# Side-chain replacements in a minibinder against a DUF5069 domain

The target was a DUF5069 domain-containing protein from a Verrucomicrobiota bacterium.

Target sequence: MTTYPKSPKEMTNGMMYFPRMLDKIRLHARGELHEDYHKNLGAQRAADGACCNFLRVNYADLRDRVLQLFVWNGFASKLGWRDSITPRLEQRKKEMGIADRNDIQCIPDLIDFDEGRMQ

Starting binder sequence: QSLEDLSDDEKIIVEILDENGMTLEQFKEAVRFWNLVFAYSRGNEDKLKKLLKEFPELAEIYYYFQ

Predicted structure:
Amino acid sequence: MTTYPKSPKEMTNGMMYFPRMLDKIRLHARGELHEDYHKNLGAQRAADGACCNFLRVNYADLRDRVLQLFVWNGFASKLGWRDSITPRLEQRKKEMGIADRNDIQCIPDLIDFDEGRMQ
Amino acid sequence: QSLEDLSDDEKIIVEILDENGMTLEQFKEAVRFWNLVFAYSRGNEDKLKKLLKEFPELAEIYYYFQ
Repeated sequence: MTTYPKSPKEMTNGMMYFPRMLDKIRLHARGELHEDYHKNLGAQRAADGACCNFLRVNYADLRDRVLQLFVWNGFASKLGWRDSITPRLEQRKKEMGIADRNDIQCIPDLIDFDEGRMQ
Repeated sequence: QSLEDLSDDEKIIVEILDENGMTLEQFKEAVRFWNLVFAYSRGNEDKLKKLLKEFPELAEIYYYFQ
């Protein structure tokens, strides 16, 4: 069953259209995006292209980031964030009594553990 | 901590701002111009052209609406 994306008037951090662009990405990945919207995904001469140009991002990179569940791992590696976070992560693991959990390797893992999504 | 309160969309915006070296305060100001250009492009081309003459830096946004 297909559906229409969010209204172009919806906002994220005050930015109009951004929720609709991301909603189209997610709906398309799930096979739920109405076929009329497929050809305009990331189209250079349409709202998606204008939005990405304003944000100074490549649409395909944005789409990949939106669809990846482990954005923190990719983001940290790309920006050197992991190197600045690792000592803080290990100290926090010690404070929580889980220093031996080698399956917890980034802040998102720690959050998932603390919130009961990771055993 | 405050990161845990953000939606996925909000997290993506924060990542984009970090990559561009832009604070959320600076983003809020820039976004006001985006919202004007986007709204005018949906039905007020004469006002949009006038706006672009006054603020040429917005021409990139208008160009991609062509």

Every structure and every statement about binding below came from computed predictions, not from measurement.

## 1. Trp34, Phe38 and Tyr64

With phenylalanine in place of both Trp34 and Tyr64, and tyrosine in place of Phe38, the binder ranked about level with the starting design, which remained the running best. Phe34 kept the packing against target Met15, Ala50, Cys51 and Phe54 but, lacking the indole NH, lost a hydrogen bond to the target's Met16 backbone. Tyr38 retained its predecessor's contacts.

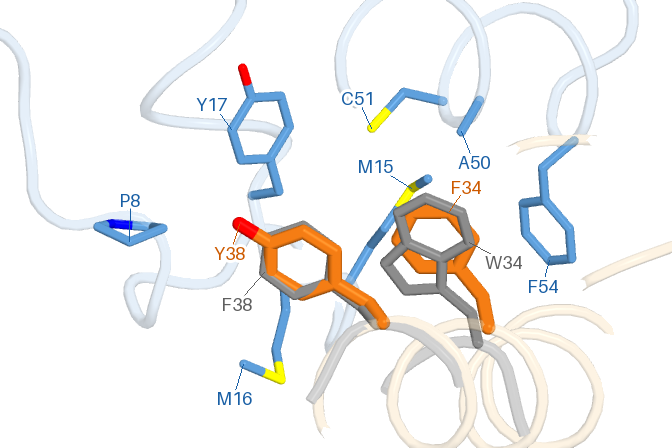
Phenylalanine in place of Trp34 and tyrosine in place of Phe38 near target Met15, Met16 and Tyr17, with old side chains gray, new ones orange and target residues blue. Each close-up shows one of several predicted models, with close polar atoms joined by dashes; only those that persist from model to model count as bonds in the text.

## 2. Ile16, Phe27 and Glu60

Arginine in place of Ile16, isoleucine in place of Phe27 and glutamine in place of Glu60 made predicted binding far weaker. The binder could not be placed reliably. Ile16 and Phe27 had both rested on target Leu55, and Glu60 had paired with target Arg56. Burying a charge in the hydrophobic patch may have been costly, although no replacement was isolated.

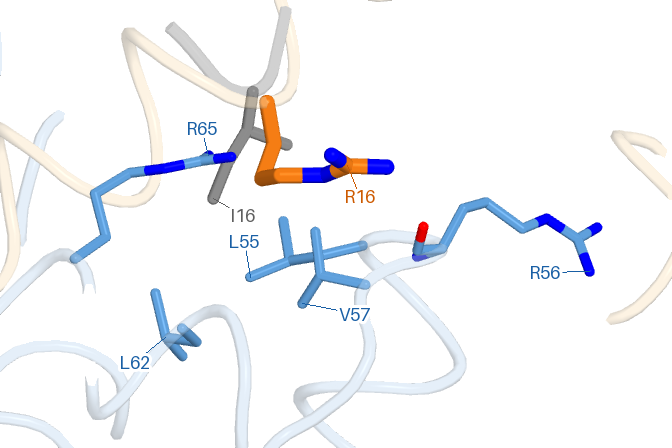
Arginine in place of Ile16, overlaid on the earlier pose near target Leu55 and Val57.

## 3. Gln1, Ile13 and Val31

Methionine in place of Gln1, leucine in place of Ile13 and alanine in place of Val31 left the ranking essentially unchanged and were not retained. Leu13 added contacts with target Thr12 and Leu55. Ala31 kept target Met15 but lost Gly14 and Phe54; binder Phe27 now reached the latter, perhaps compensating.

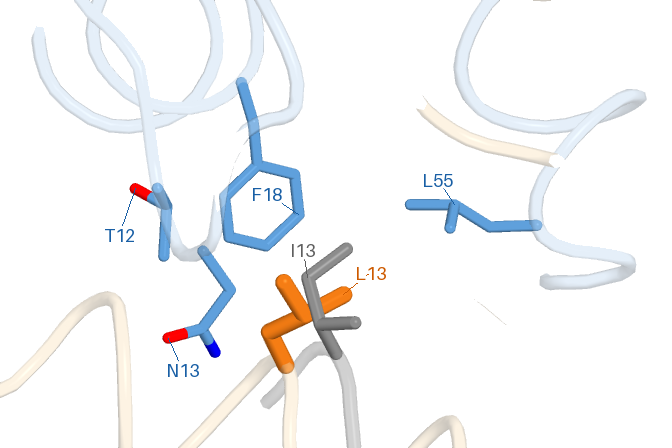
Leucine in place of Ile13 among target Thr12, Asn13, Phe18 and Leu55.

## 4. Asp9, Glu19 and Phe38

A design with asparagine in place of Asp9, lysine in place of Glu19 and leucine in place of Phe38 roughly matched the running best without displacing it. In a shifted pose, the salt bridge from position 9 to target Arg26 became a hydrogen bond. Leu38 held target Met16 but lost Pro8 and Tyr17, suggesting that the ring was dispensable.

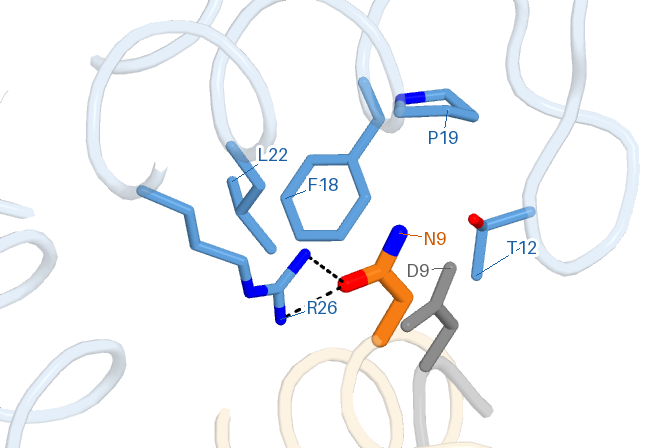
Asparagine in place of Asp9 near target Thr12, Leu22 and Arg26.

## 5. Leu3, Asp8 and Phe38

Isoleucine in place of Leu3, glutamate in place of Asp8 and valine in place of Phe38 gave similar predicted binding and were set aside. Of the ring's target partners, Val38 kept only Met16. The binder shifted, and new salt bridges, from Glu8 to target Arg65 and Glu45 to target Lys24, may have offset the loss.

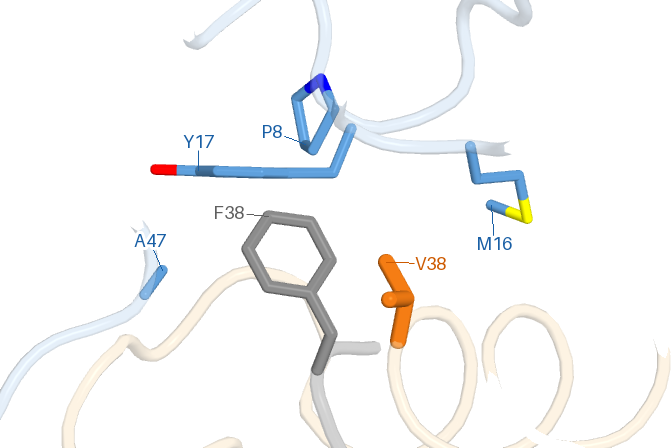
Valine in place of Phe38 near target Pro8, Met16 and Tyr17.

## 6. Glu15, Phe65 and Gln66

With tyrosine in place of both Glu15 and Phe65, and asparagine in place of Gln66, the design ranked worse. Neutral Tyr15 lay against target Arg65 but could not reproduce glutamate's salt bridge, one plausible cause. The pose also moved, and Tyr65 exchanged target Ala47 and Ala50 for Phe54.

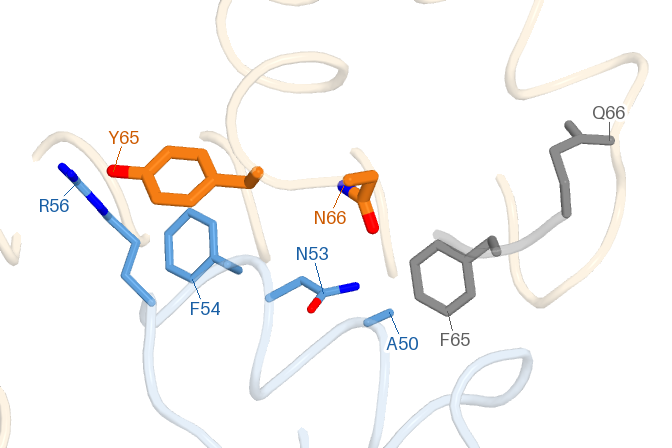
Tyrosine in place of Phe65 and asparagine in place of Gln66 near target Ala50, Asn53 and Phe54.

## 7. Glu15, Asn20 and Asn35

Aspartate in place of Glu15, glutamine in place of Asn20 and lysine in place of Asn35 weakened predicted binding. In a shifted pose, the shorter Asp15 scarcely reached target Arg65. Lys35 rested on target Met11 and Met16 without asparagine's hydrogen bonds to the backbone of target Gly14 and Met16. Either polar loss could have mattered.

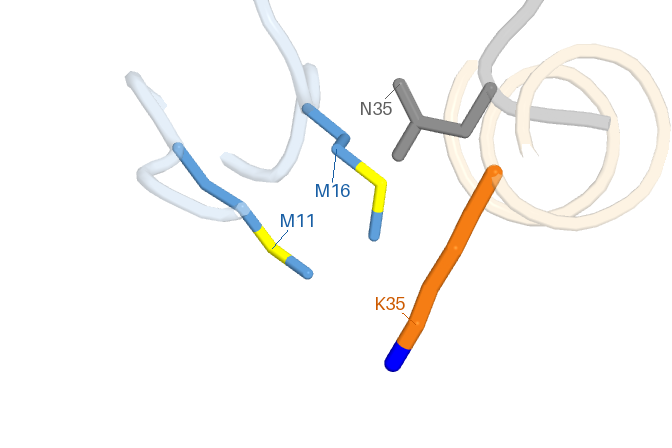
Lysine in place of Asn35 beside target Met11 and Met16.

## 8. Asp8, Val31 and Asn35

The design with glutamine in place of both Asp8 and Val31, and phenylalanine in place of Asn35, was expected to be a far weaker binder. No dependable pose emerged. Val31 and Asn35 had fitted against the target's Gly14–Met16 loop, which larger residues may have crowded, and a phenyl ring could not supply the amide's hydrogen bonds.

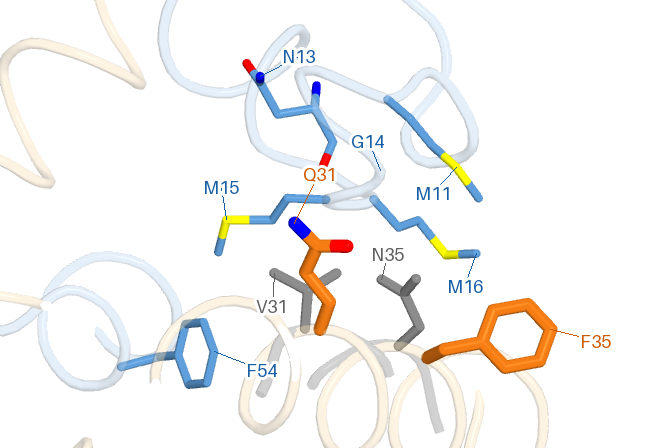
Glutamine in place of Val31 and phenylalanine in place of Asn35, overlaid on the earlier pose near target Gly14, Met15 and Met16.

## 9. Glu29, Trp34 and Tyr64

Lysine in place of Glu29, with phenylalanine in place of both Trp34 and Tyr64, ranked worse. Phe34 again packed without a hydrogen bond, while Phe64 left the target as the pose shifted. Both phenylalanines had been tolerated in design 1, and position 29 made no lasting contact, so the cause was unclear.

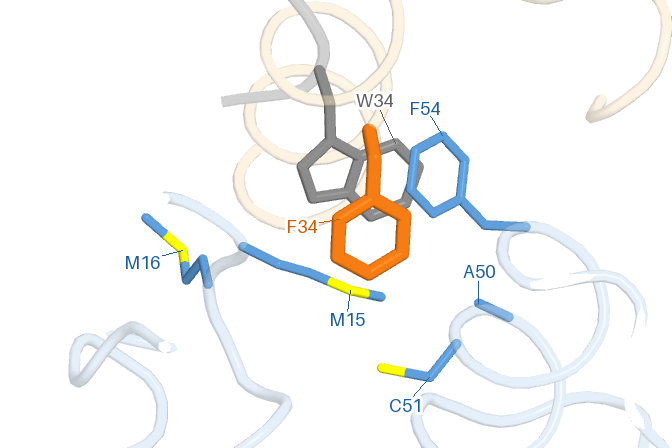
Phenylalanine in place of Trp34 among target Met15, Ala50, Cys51 and Phe54.

## 10. Asp8, Glu19 and Asn35

With glutamate in place of Asp8, alanine in place of Glu19 and leucine in place of Asn35, predicted binding was weaker. Ala19 gained packing against target Phe75. Leu35, similar to asparagine in size, touched target Met16 but lost both backbone hydrogen bonds, suggesting that polarity mattered here.

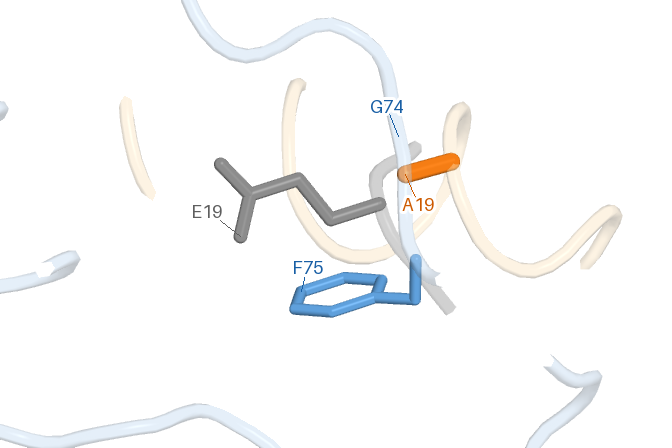
Alanine in place of Glu19 beside target Gly74 and Phe75.

## 11. Ala30, Phe38 and Gln66

Glutamate in place of both Ala30 and Gln66, with methionine in place of Phe38, made no appreciable difference to the ranking, so the running best stood. Flexible Met38 preserved packing against target Met16 and Tyr17. Both glutamates gained contacts, perhaps balancing those that binder Phe27 lost with target Asn13 and Leu55.

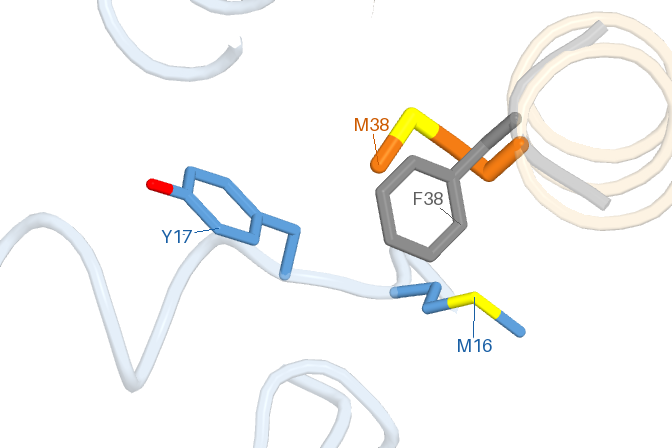
Methionine in place of Phe38 beside target Met16 and Tyr17.

## 12. Ile12, Phe38 and Ala59

Threonine in place of Ile12, leucine in place of Phe38 and isoleucine in place of Ala59 produced a design that ranked worse. Position 12 moved from target Val66 to Phe18 and Leu22 as the binder shifted. Since Leu38 had been tolerated before and Ile59 made no stable contact, threonine's hydroxyl among hydrophobic neighbours was a likely liability.

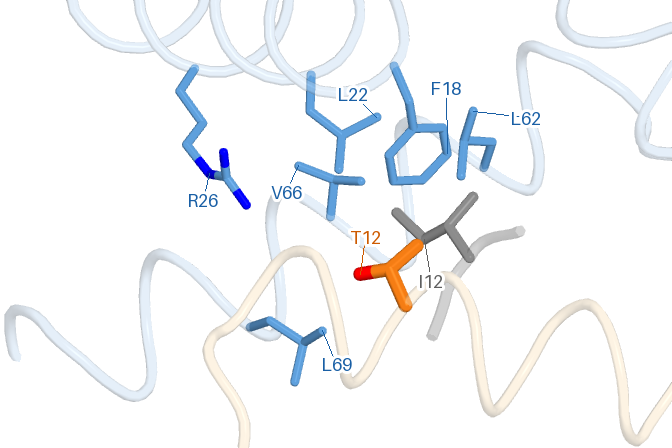
Threonine in place of Ile12 near target Phe18, Leu22 and Val66.

## 13. Phe27, Glu60 and Tyr64

With tyrosine in place of Phe27, lysine in place of Glu60 and phenylalanine in place of Tyr64, a weaker binder was expected. In an altered pose, Tyr27 hydrogen-bonded to the backbone of target Asn13 but left Met15 and Leu55, which may prefer a nonpolar ring. Charge reversal at position 60 also removed the salt bridge to target Arg56.

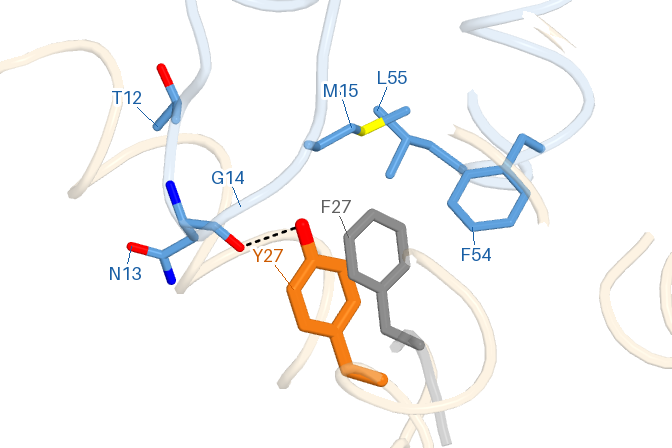
Tyrosine in place of Phe27 near target Asn13, Met15 and Leu55.

## 14. Leu3, Glu10 and Asp18

Proline in place of Leu3, aspartate in place of Glu10 and glutamine in place of Asp18 lowered the ranking. Local contacts did not explain this: Asp10 gained hydrogen bonds to target Thr12 and Asn13, and the other two stayed off the interface. Binder Phe27, Val31 and Ile61 each lost some packing, hinting at an indirect effect.

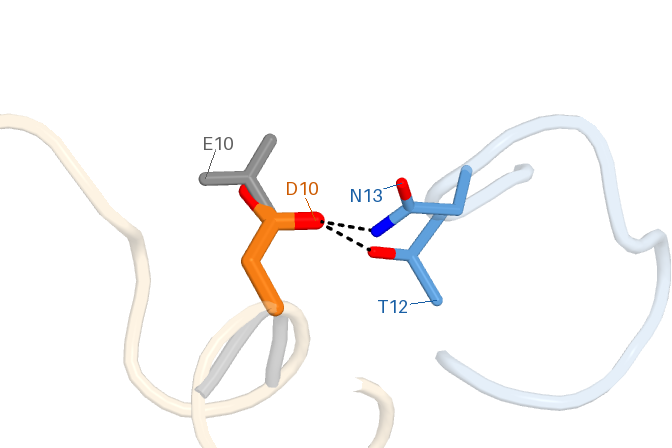
Aspartate in place of Glu10 beside target Thr12 and Asn13.

## 15. Trp34, Arg42 and Tyr64

Phenylalanine in place of both Trp34 and Tyr64, with glutamate in place of Arg42, gave weaker predicted binding, leaving the starting design as the running best. The binder shifted, Phe34 lost target Ala50 and the bond to Met16, and Phe64 disengaged. Together with designs 1 and 9, this suggested that tolerance of the pair depended on context.

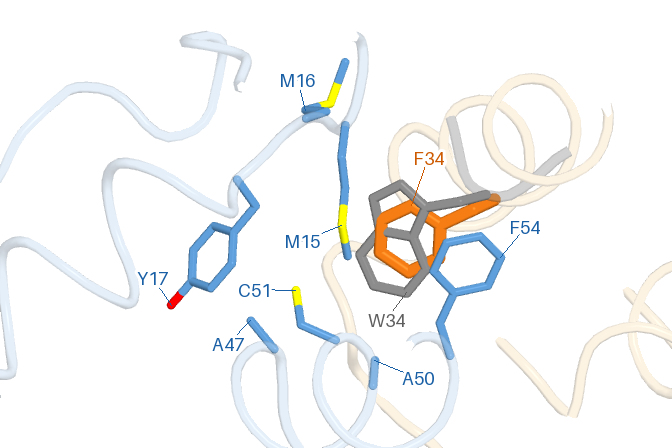
Phenylalanine in place of Trp34 near target Met15, Cys51 and Phe54.

## 16. Ala39, Tyr63 and Tyr64

With valine in place of Ala39, lysine in place of Tyr63 and glycine in place of Tyr64, the design ranked better and became the running best. Val39 reached target Met16, adding hydrophobic packing that may have helped. Gly64 gave up the ring's contacts but kept the main-chain hydrogen bond to target Ala46, while position 63 remained unengaged. The three contributions could not be separated.

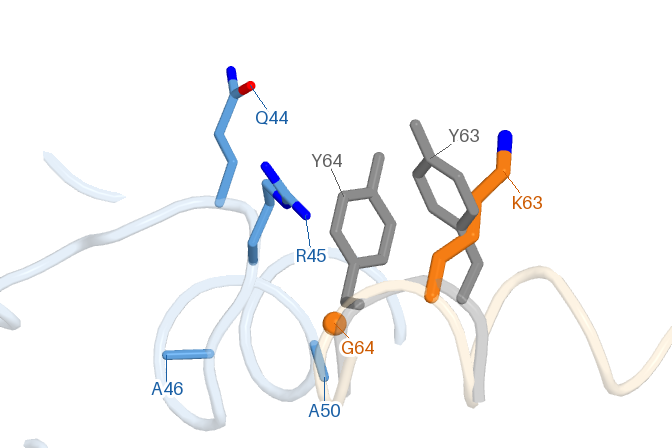
Glycine in place of Tyr64 and lysine in place of Tyr63 near target Gln44, Ala46 and Ala50.

## 17. Ser2, Val31 and Ala59

Asparagine in place of Ser2, alanine in place of Val31 and isoleucine in place of Ala59 strengthened predicted binding over design 16, and all were carried forward. The contacts offered no explanation. Positions 2 and 59 made none that persisted, and Ala31 kept only target Met15, just as in design 3, which had brought no gain.

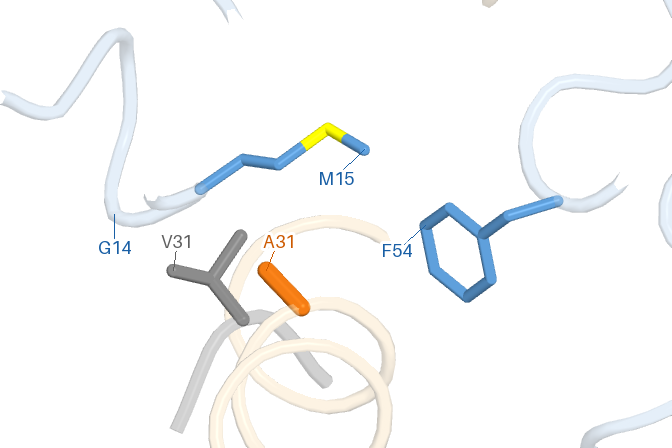
Alanine in place of Val31 near target Gly14, Met15 and Phe54.

## 18. Leu24, Gln26 and Asn35

Phenylalanine in place of Leu24, methionine in place of Gln26 and arginine in place of Asn35 ranked worse than design 17. Phe24 still met target Asn13, and Met26 leaned on target Arg82. Arg35 kept the hydrogen bond to target Gly14 but lost that to Met16, consistent with a preference for an amide bridging both.

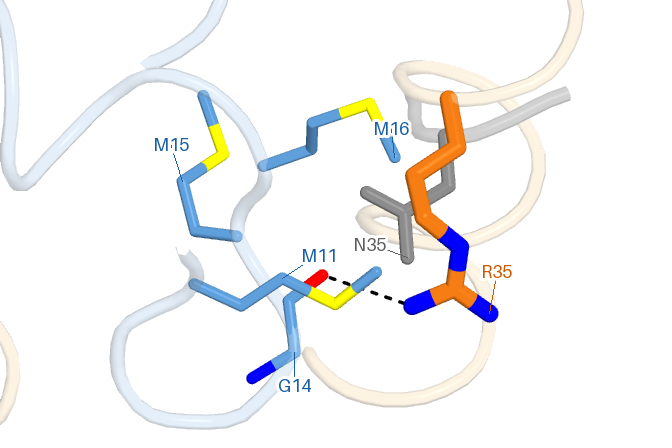
Arginine in place of Asn35 near target Met11, Gly14 and Met16.

## The overall best and what the predictions favored

Design 17 was the overall best, ranking far better than the start with a confidently predicted interface. It carried the new residues Asn2, Ala31, Val39, Ile59, Lys63 and Gly64.

Final sequence: QNLEDLSDDEKIIVEILDENGMTLEQFKEAARFWNLVFVYSRGNEDKLKKLLKEFPELIEIYKGFQ

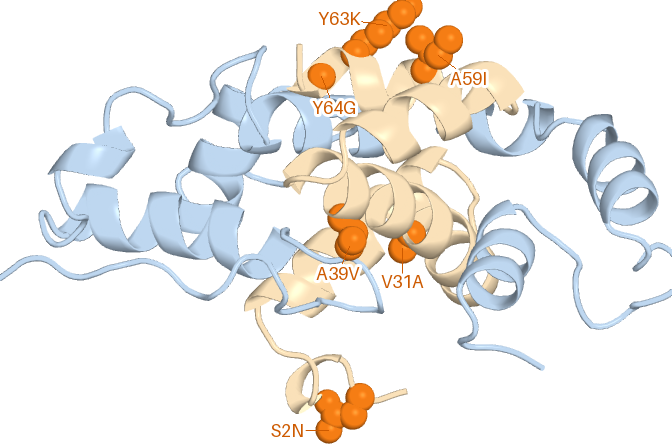
The final complex, with the target pale blue, the binder pale orange and side chains that differ from the start as orange spheres.

The predictions favored hydrophobic binder residues at 12, 13, 16 and 27, facing target Met15, Phe18, Leu55 and Val66. Nearby, binder Asp9 and Glu15 paired with target Arg26 and Arg65. Binder Trp34 and Asn35 hydrogen-bonded to the target's Gly14–Met16 backbone, flanked by small nonpolar residues at 31 and 39. Position 38 accepted several hydrophobic side chains, and position 64 needed no ring.

The final model also covered a further surface, traceable to no single replacement. Binder Phe33, Leu36 and Phe55 packed against a patch including target Trp81, Ile107 and Pro108, while binder Arg32 and Lys47 formed salt bridges with target Asp109, Asp112 and Glu115.

The predictions disfavored polar residues at binder positions 12 and 16, and the loss of Glu15, of Phe27 together with Glu60, or, most often, of Asn35. Because replacements always came in groups, each preference remained an inference.